# Minibinder design against a Sphingomonas ricin B lectin domain-containing protein

The target is a ricin B lectin domain-containing protein from Sphingomonas.

Target sequence: MLAASANAATITLKAGDYGAAGLACDEQPNASTMSFDGRSFSYAHASNCTDMITKKQAGVMTVVETCRAAGDGSPTHPDTQTFNLRQNGSDRFTLIKARSAMTFRRCGPLGYFNKH

Starting binder sequence: MEKEKILSLLDQMEKVMETEKDPEKKNKKVQPLAEELSEIAEKYPVFAPIRVDVAIILFPLAMHPKYAPEKDYKDLVKSIKERIKRIRKKLEEL

The two are predicted to dock like this:
Amino acid sequence: MLAASANAATITLKAGDYGAAGLACDEQPNASTMSFDGRSFSYAHASNCTDMITKKQAGVMTVVETCRAAGDGSPTHPDTQTFNLRQNGSDRFTLIKARSAMTFRRCGPLGYFNKH
Amino acid sequence: MEKEKILSLLDQMEKVMETEKDPEKKNKKVQPLAEELSEIAEKYPVFAPIRVDVAIILFPLAMHPKYAPEKDYKDLVKSIKERIKRIRKKLEEL
């Protein structure tokens, strides 16, 4: 009998392409960008991802993410990881994993980094 | 003194990336160096200008999938090398 409300919280970020808050959007290294399609994240190195929020406490969501493809969409062995996410409104967030933390801000709509 | 320690960590990271061929072993060796670099950069206000560059190194290392194509590991290595060069340039201006 596990809790029925394990996924009550949702990620409410605006869909778009996100980069490091401390750099201009046209200076973002590919390896450190993320996209959010309204439901799930994707990366230069990983796609076809499912994001499940397993806990939310004090404004921090714990996200379990499984990605099944490389950044170019070619299928890979499923890779599952866990990170913490704190939203700062609808267009900014801080992602925390292990001893790494990085703040992202929205640079544009989905595909923004493909055009630049 | 702390600038010299940062430079030493950058040298060690570059050496690992040039000499270690196995992607998993490479990441295991580079990640603690990048973590130590992050600790120094966050501790001393004079290093504020390099903090975003250090985060850009550390974040992909923490997030990179275990079962990735070789192309993605090469892209990661290239990104880290480029970021190290930028950190060195900023340190010269301090």
């Amino acid at each position: 009998m596990l809790a029925a409300s394990a996924n009550a919280a949702t990620i409410t970020l605006k869909a778009g392409d996100y980069g490091a808050a401390g750099l201009a959007c046209d200076e973002q290294p590919n390896a450190s960008t993320m996209s959010f399609d309204g439901r799930s994240f994707s990366y230069a190195h990983a796609s076809n991802c499912t994001d499940m929020i397993t806990k939310k406490q004090a404004g921090v969501m714990t996200v379990v993410e499984t990605c099944r493809a490389a950044g170019d969409g070619s299928p890979t062995h499923p890779d599952t990881q866990t990170f913490n996410l704190r939203q700062n409104g609808s267009d900014r967030f801080t992602l925390i994993k292990a001893r790494s933390a990085m703040t992202f801000r929205r640079c544009g709509p989905l595909g923004y980094f493909n055009k630049h | 003194m702390e600038k010299e320690k940062i430079l030493s960590l950058l040298d060690q990271m570059e050496k690992v990336m040039e000499t270690e061929k196995d992607p998993e072993k490479k990441n295991k060796k580079v990640q603690p160096l990048a973590e130590e670099l992050s600790e120094i950069a966050e501790k001393y206000p004079v290093f504020a200008p390099i903090r975003v560059d250090v985060a850009i190194i550390l974040f992909p290392l923490a997030m990179h999938p275990k079962y990735a194509p070789e192309k993605d590991y090469k892209d990661l290595v290239k990104s880290i090398k480029e970021r190290i060069k930028r950190i060195r340039k900023k340190l010269e201006e301090l």

All structures and binding effects described here are computed predictions, not measurements.

## Helix 3 and the helix 4 surface

The first variant makes the change R86E in binder helix 4, and predicted binding is essentially unchanged from the starting design. Neither arginine nor glutamate keeps a steady contact with the target here, which probably explains why reversing the charge matters so little. The starting design remains the current lead.

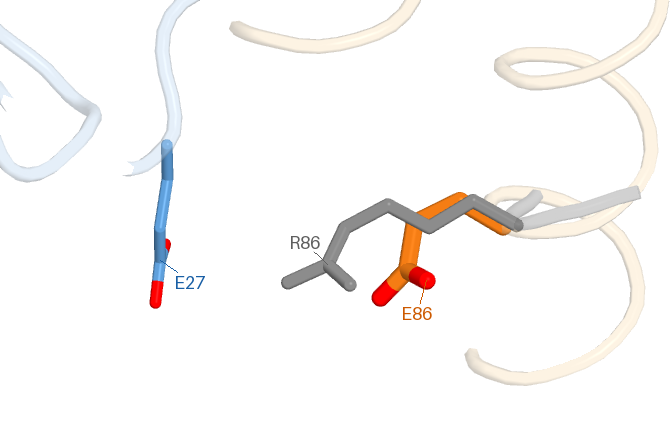
R86E near target E27, with the old side chain in gray, the new one in orange and the target in blue. Dashes in these pictures mark polar contacts in a single prediction; only those that persist from model to model count as bonds in the text.

With M63L, at the end of helix 3, predicted binding is greatly reduced. Binder M63 nestles among target Y43, Q81, F83, L95 and K97 and makes a backbone hydrogen bond to target H45. Leucine reaches only Q81 and K97, with a backbone hydrogen bond to Q81 instead. Backbone hydrogen bonds from binder A62 to target K97 and from binder K66 to target D79 also disappear. The shorter, branched side chain seems unable to follow methionine into this largely hydrophobic pocket, and M63 stays.

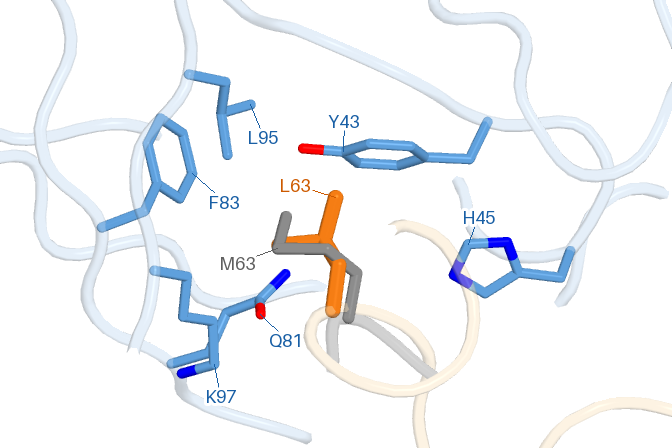
M63L among target Y43, H45, Q81, F83, L95 and K97.

The next variant combines F59M, P60A and M63F in helix 3, and predicted binding is sharply reduced. In the current lead, binder F59 lies against target S32, M34, L95, M102 and F104, binder P60 rests on target A31 and S32, and M63 fills its pocket. The variant cannot be placed reliably on the target, so its contacts are unknown. All the replacements are nonpolar, suggesting that shape matters as well as hydrophobicity, but no single change can be blamed. None is kept.

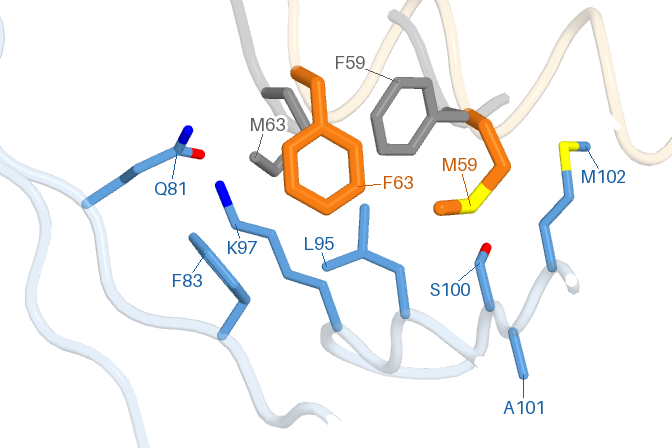
M63F and F59M with target Q81, F83, L95, K97, S100, A101 and M102.

Y67Q, near the start of helix 4, leaves predicted binding about the same. The tyrosine leans on target H77, whereas glutamine only grazes it, and binder P60 loses its contact with target A31. These contacts appear to contribute little in this design. The current lead keeps Y67.

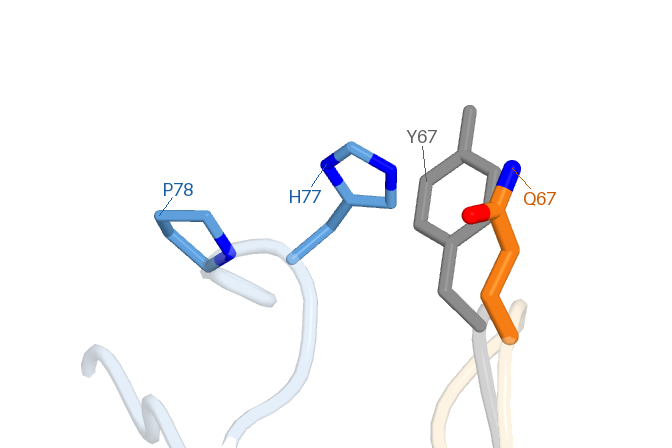
Y67Q beside target H77 and P78.

## Target loops around D72 and G22

Predicted binding is improved by P69R in helix 4. Proline touches only target A70; arginine keeps that contact and extends to target D72, forming a salt bridge. Pairing a positive side chain with this acidic loop residue is a plausible source of the gain, though neighboring contacts also move. Binder H64 gains target Y43 and binder Y67 gains target H45, while the backbone hydrogen bonds of binder A62 and M63 are lost. This variant becomes the current lead.

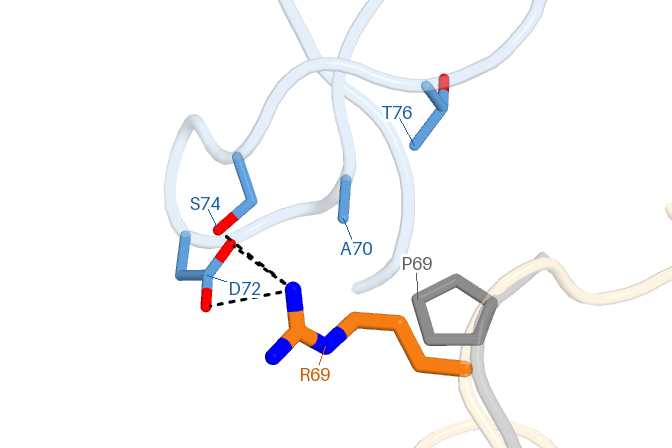
P69R with target A70, D72, S74 and T76.

V52L in helix 3 makes no appreciable difference to predicted binding. Valine touches target G22 in the current lead, and the longer leucine also reaches target L23. Binder A62 regains its hydrogen bond, but binder A55 loses target M102 and binder I56 loses target A20. The gains and losses may cancel, and the change is not carried forward.

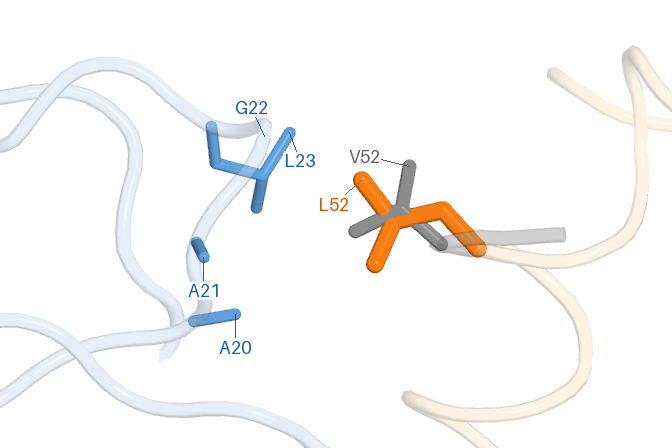
V52L alongside target A20, A21, G22 and L23.

Back in helix 4, R69K leaves predicted binding effectively unchanged. Lysine preserves both the contact with target A70 and the salt bridge to target D72, and adds a hydrogen bond to target S74. That either basic residue serves here suggests that a positive charge on a long side chain matters more than the particular shape of arginine. R69 stays.

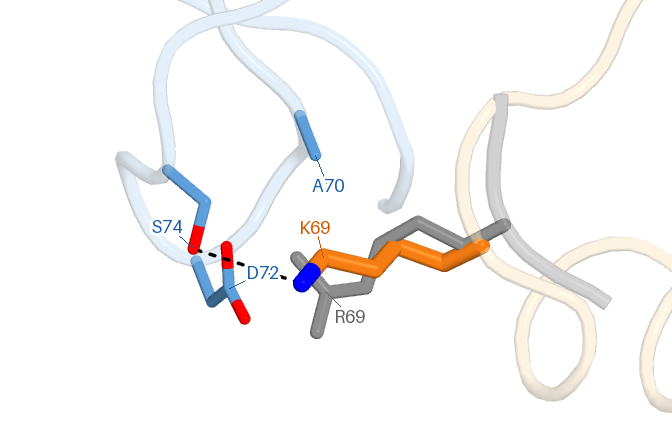
R69K with target A70, D72 and S74.

## Target H45 and the flanking surfaces

A variant carrying E2A in helix 1, H64M in the loop after helix 3 and D72Y in helix 4 shows improved predicted binding. Binder position 2 has no lasting target contact before or after. Binder H64 touches target Y43 and H45 and hydrogen bonds to the latter, while methionine keeps only the packing against H45. At binder position 72, tyrosine lies against target H45 as aspartate does, and adds a hydrogen bond to the backbone of target G71.

Elsewhere, binder F59 gains target A31 and Y43 but loses L95, binder A62 recovers its hydrogen bond to target K97, and binder R69 leaves target A70. Tyrosine's ring and longer reach may suit the space between the target's H45 and G71 loops, but the changes arrive together and their contributions cannot be separated. All three enter the current lead.

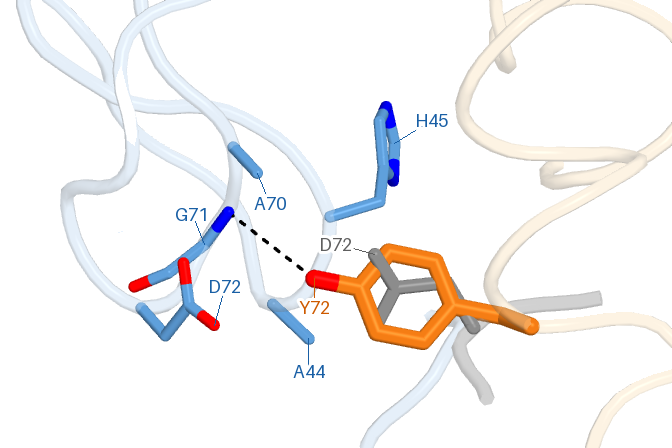
Binder D72Y with target A44, H45, A70, G71 and D72.

Predicted binding holds steady when N27H and Q31L in helix 2 are combined with I56L in helix 3. Binder position 27 has no stable target contact either way, and position 31 gives up a faint touch on target A98. Binder I56 sits against target A20, P29 and S32, while leucine keeps P29 and trades the others for M102. This patch seems able to accept either aliphatic shape, at least in this combination. The current lead stays as it is.

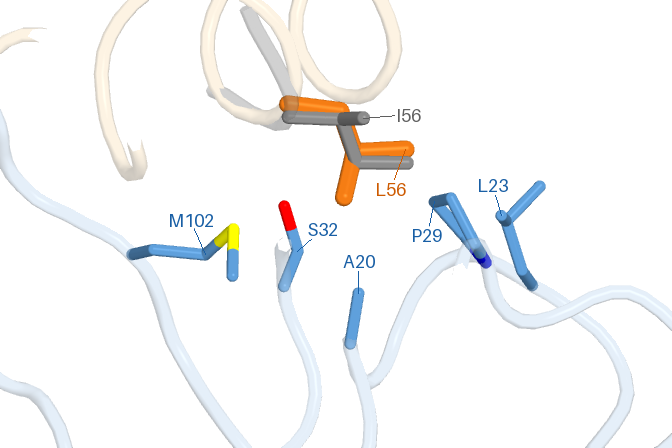
I56L among target A20, L23, P29, S32 and M102.

L94I alters the binder's C-terminal residue, with predicted binding essentially unchanged. Neither side chain engages the target, so a neutral result fits this conservative swap. It is not kept.

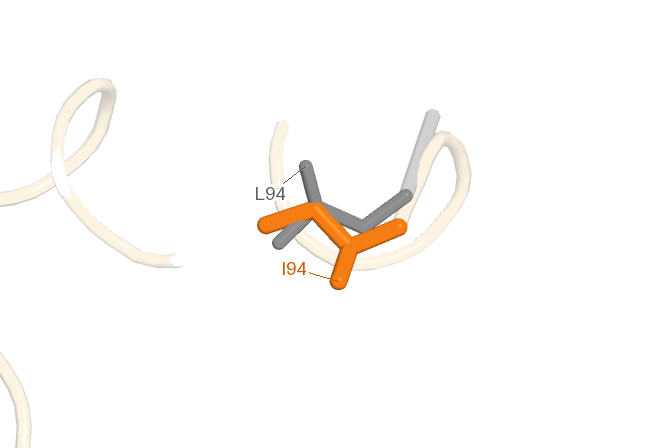
L94I, with no target residue near enough to be drawn.

## The target's strands and the turn at R99

Together, L58T and P60R in helix 3 and R83E in helix 4 greatly reduce predicted binding. In the current lead, binder L58 rests on target S100, binder P60 brushes target A31, and binder R83 lies at the fringe of target L23, E27 and P29. No dependable bound arrangement emerges for the variant. A bulky arginine may not fit where proline sits, and glutamate could be repelled by target E27, but neither idea is tested alone. The changes are discarded.

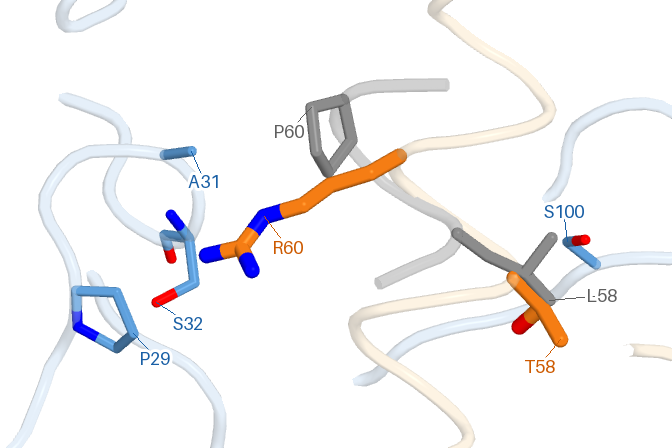
P60R and L58T with target P29, A31, S32 and S100.

For the combination of E35D in helix 2, A62Y in helix 3 and R86N in helix 4, predicted binding is reduced. Binder D35 keeps the salt bridge to target R99 but lacks glutamate's packing against it, and position 86 still makes no steady contact. Binder Y62 exchanges alanine's backbone hydrogen bond to target K97 for contacts with target K97, A98 and S100, including a hydrogen bond to S100. Meanwhile, binder L58 loses target S100 and binder M63 loses target K97. The large ring may displace its neighbors, although the shorter acid at position 35 could also contribute. The variant is set aside.

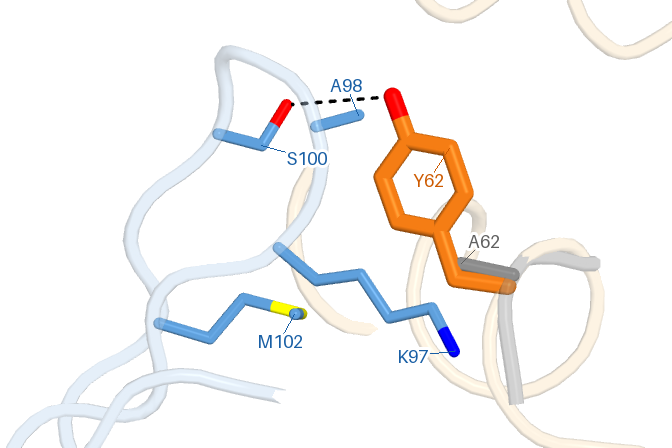
A62Y beside target K97, A98, S100 and M102.

## The binder's loop and the helices on either side

E92A, near the end of helix 4, has no notable effect on predicted binding. Neither glutamate nor alanine holds a target contact, so this charge appears dispensable for the interface. The current lead retains E92.

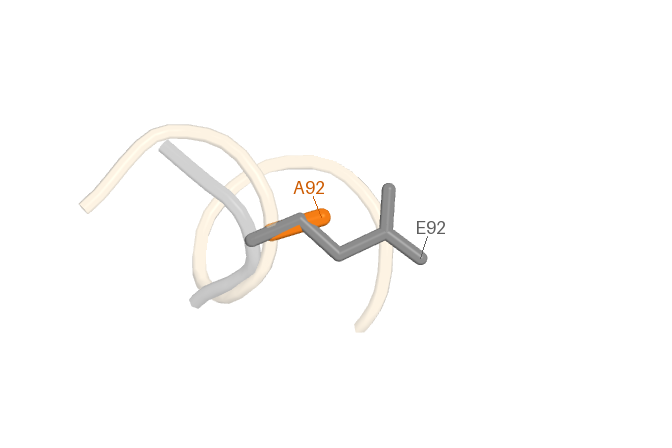
E92A, with no target residue within drawing range.

With P65M, in the loop between helices 3 and 4, predicted binding is strongly reduced. Proline sits against target D79, whereas methionine finds no stable partner, and the binder shifts on the target. Binder E35 and E39 both lose their salt bridges to target R99. New contacts, including a salt bridge from binder E35 to target K97 and a hydrogen bond from binder S38 to target S100, evidently do not compensate. Proline restricts the backbone, so it may hold this turn in a shape that positions the surrounding helices. P65 stays.

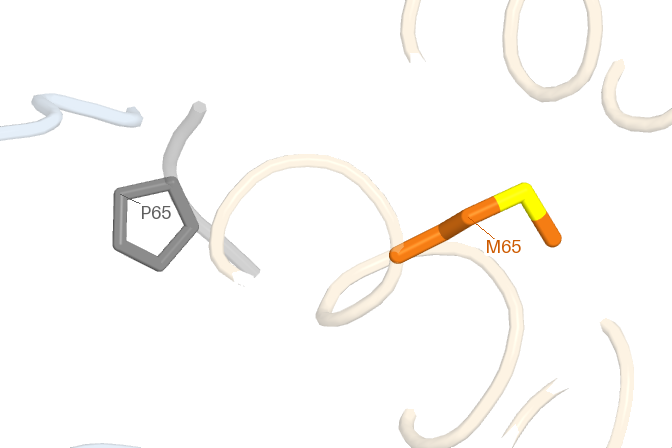
P65M, with the old binder superimposed on the new pose and no target residue close enough to be drawn.

E39Q in helix 2 leaves predicted binding about level. Glutamate forms a salt bridge with target R99, which the neutral glutamine hardly reaches. Binder E35 also pairs with that arginine, perhaps making a second acid redundant. The change is not adopted.

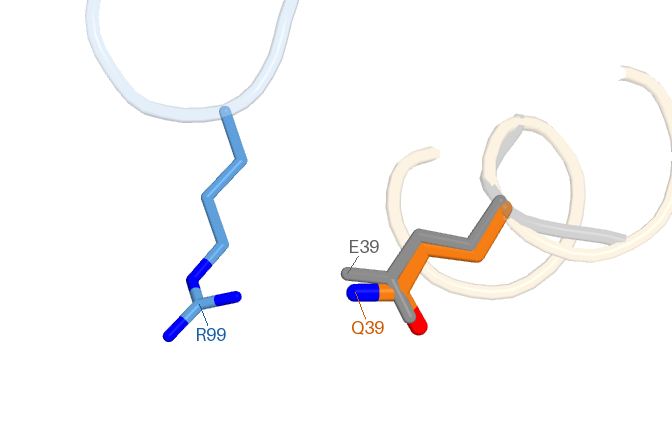
E39Q next to target R99.

Predicted binding is reduced by A68H in helix 4. Alanine tucks against target H45; histidine touches target H45, A46 and A70 and hydrogen bonds to the H45 backbone. However, the neighboring binder Y67 loses its hydrogen bonds to the backbones of target H45 and A69. The larger side chain probably crowds a site that the tyrosine otherwise uses, so its added contacts come at a net cost. A68 is retained.

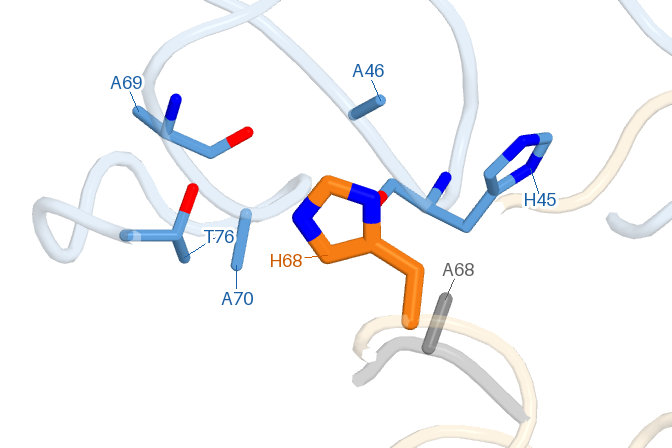
A68H among target H45, A46, A69, A70 and T76.

After Q31N in helix 2, predicted binding is much the same. Glutamine only skims target A98, and the shorter asparagine has no steady contact. The salt bridge from binder E35 to target R99 also drops out, again suggesting that one such pairing can be spared. The current lead is not replaced.

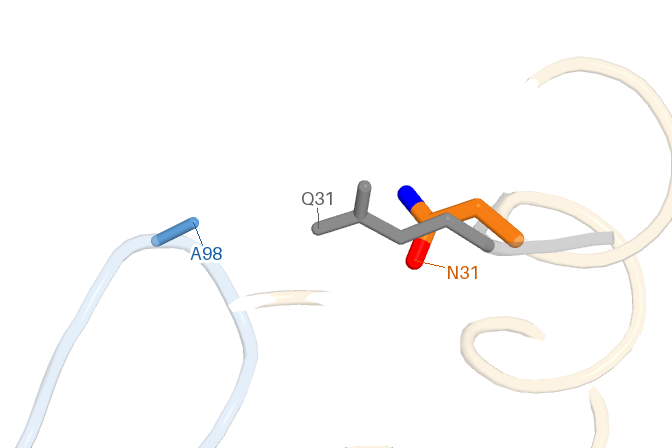
Q31N near target A98.

## The interface as a whole

The best design carries E2A, H64M, P69R and D72Y, and its predicted binding is greatly improved over the start, with a confidently modelled interface.

Final binder sequence: MAKEKILSLLDQMEKVMETEKDPEKKNKKVQPLAEELSEIAEKYPVFAPIRVDVAIILFPLAMMPKYAREKYYKDLVKSIKERIKRIRKKLEEL

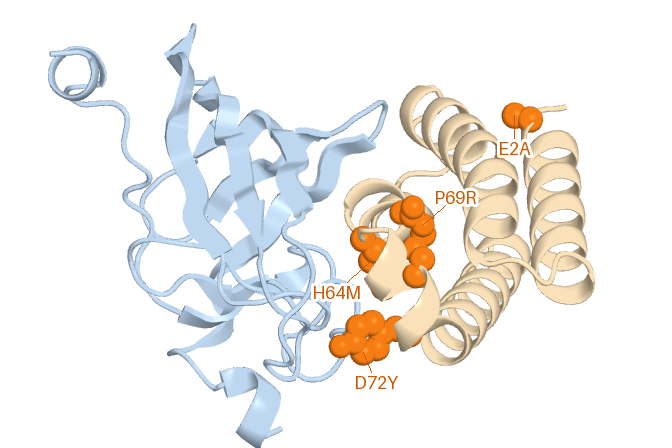
The whole final complex, with the target in pale blue, the binder in pale orange and side chains that differ from the start as orange spheres.

The predictions favor a closely fitted hydrophobic center on binder helix 3. An aromatic F59 covers target M34, Y43, M102 and F104, and a long, flexible M63 reaches target Y43, F83 and L95. Aliphatic side chains at binder positions 56 and 58 flank them, and proline is preferred at 65 in the following turn.

Around target H45, the favored arrangement has binder M64 and Y72, tested only jointly, and a small A68 that leaves room for Y67 to hydrogen bond to the target backbone. Positive charge is favored near target D72: arginine and lysine serve about equally at binder position 69, although in the final model binder K71 makes that salt bridge. Binder E35 and E39 complement target R99, but either bridge alone appears expendable.

The predictions argue against leucine at binder position 63, methionine in place of P65 and added bulk at 68. On the less direct evidence of combined changes, they also discourage reshaping positions 58 to 60 or placing a large ring at 62. Changes outside the interface, at binder positions 86, 92 and 94, bring no predicted benefit.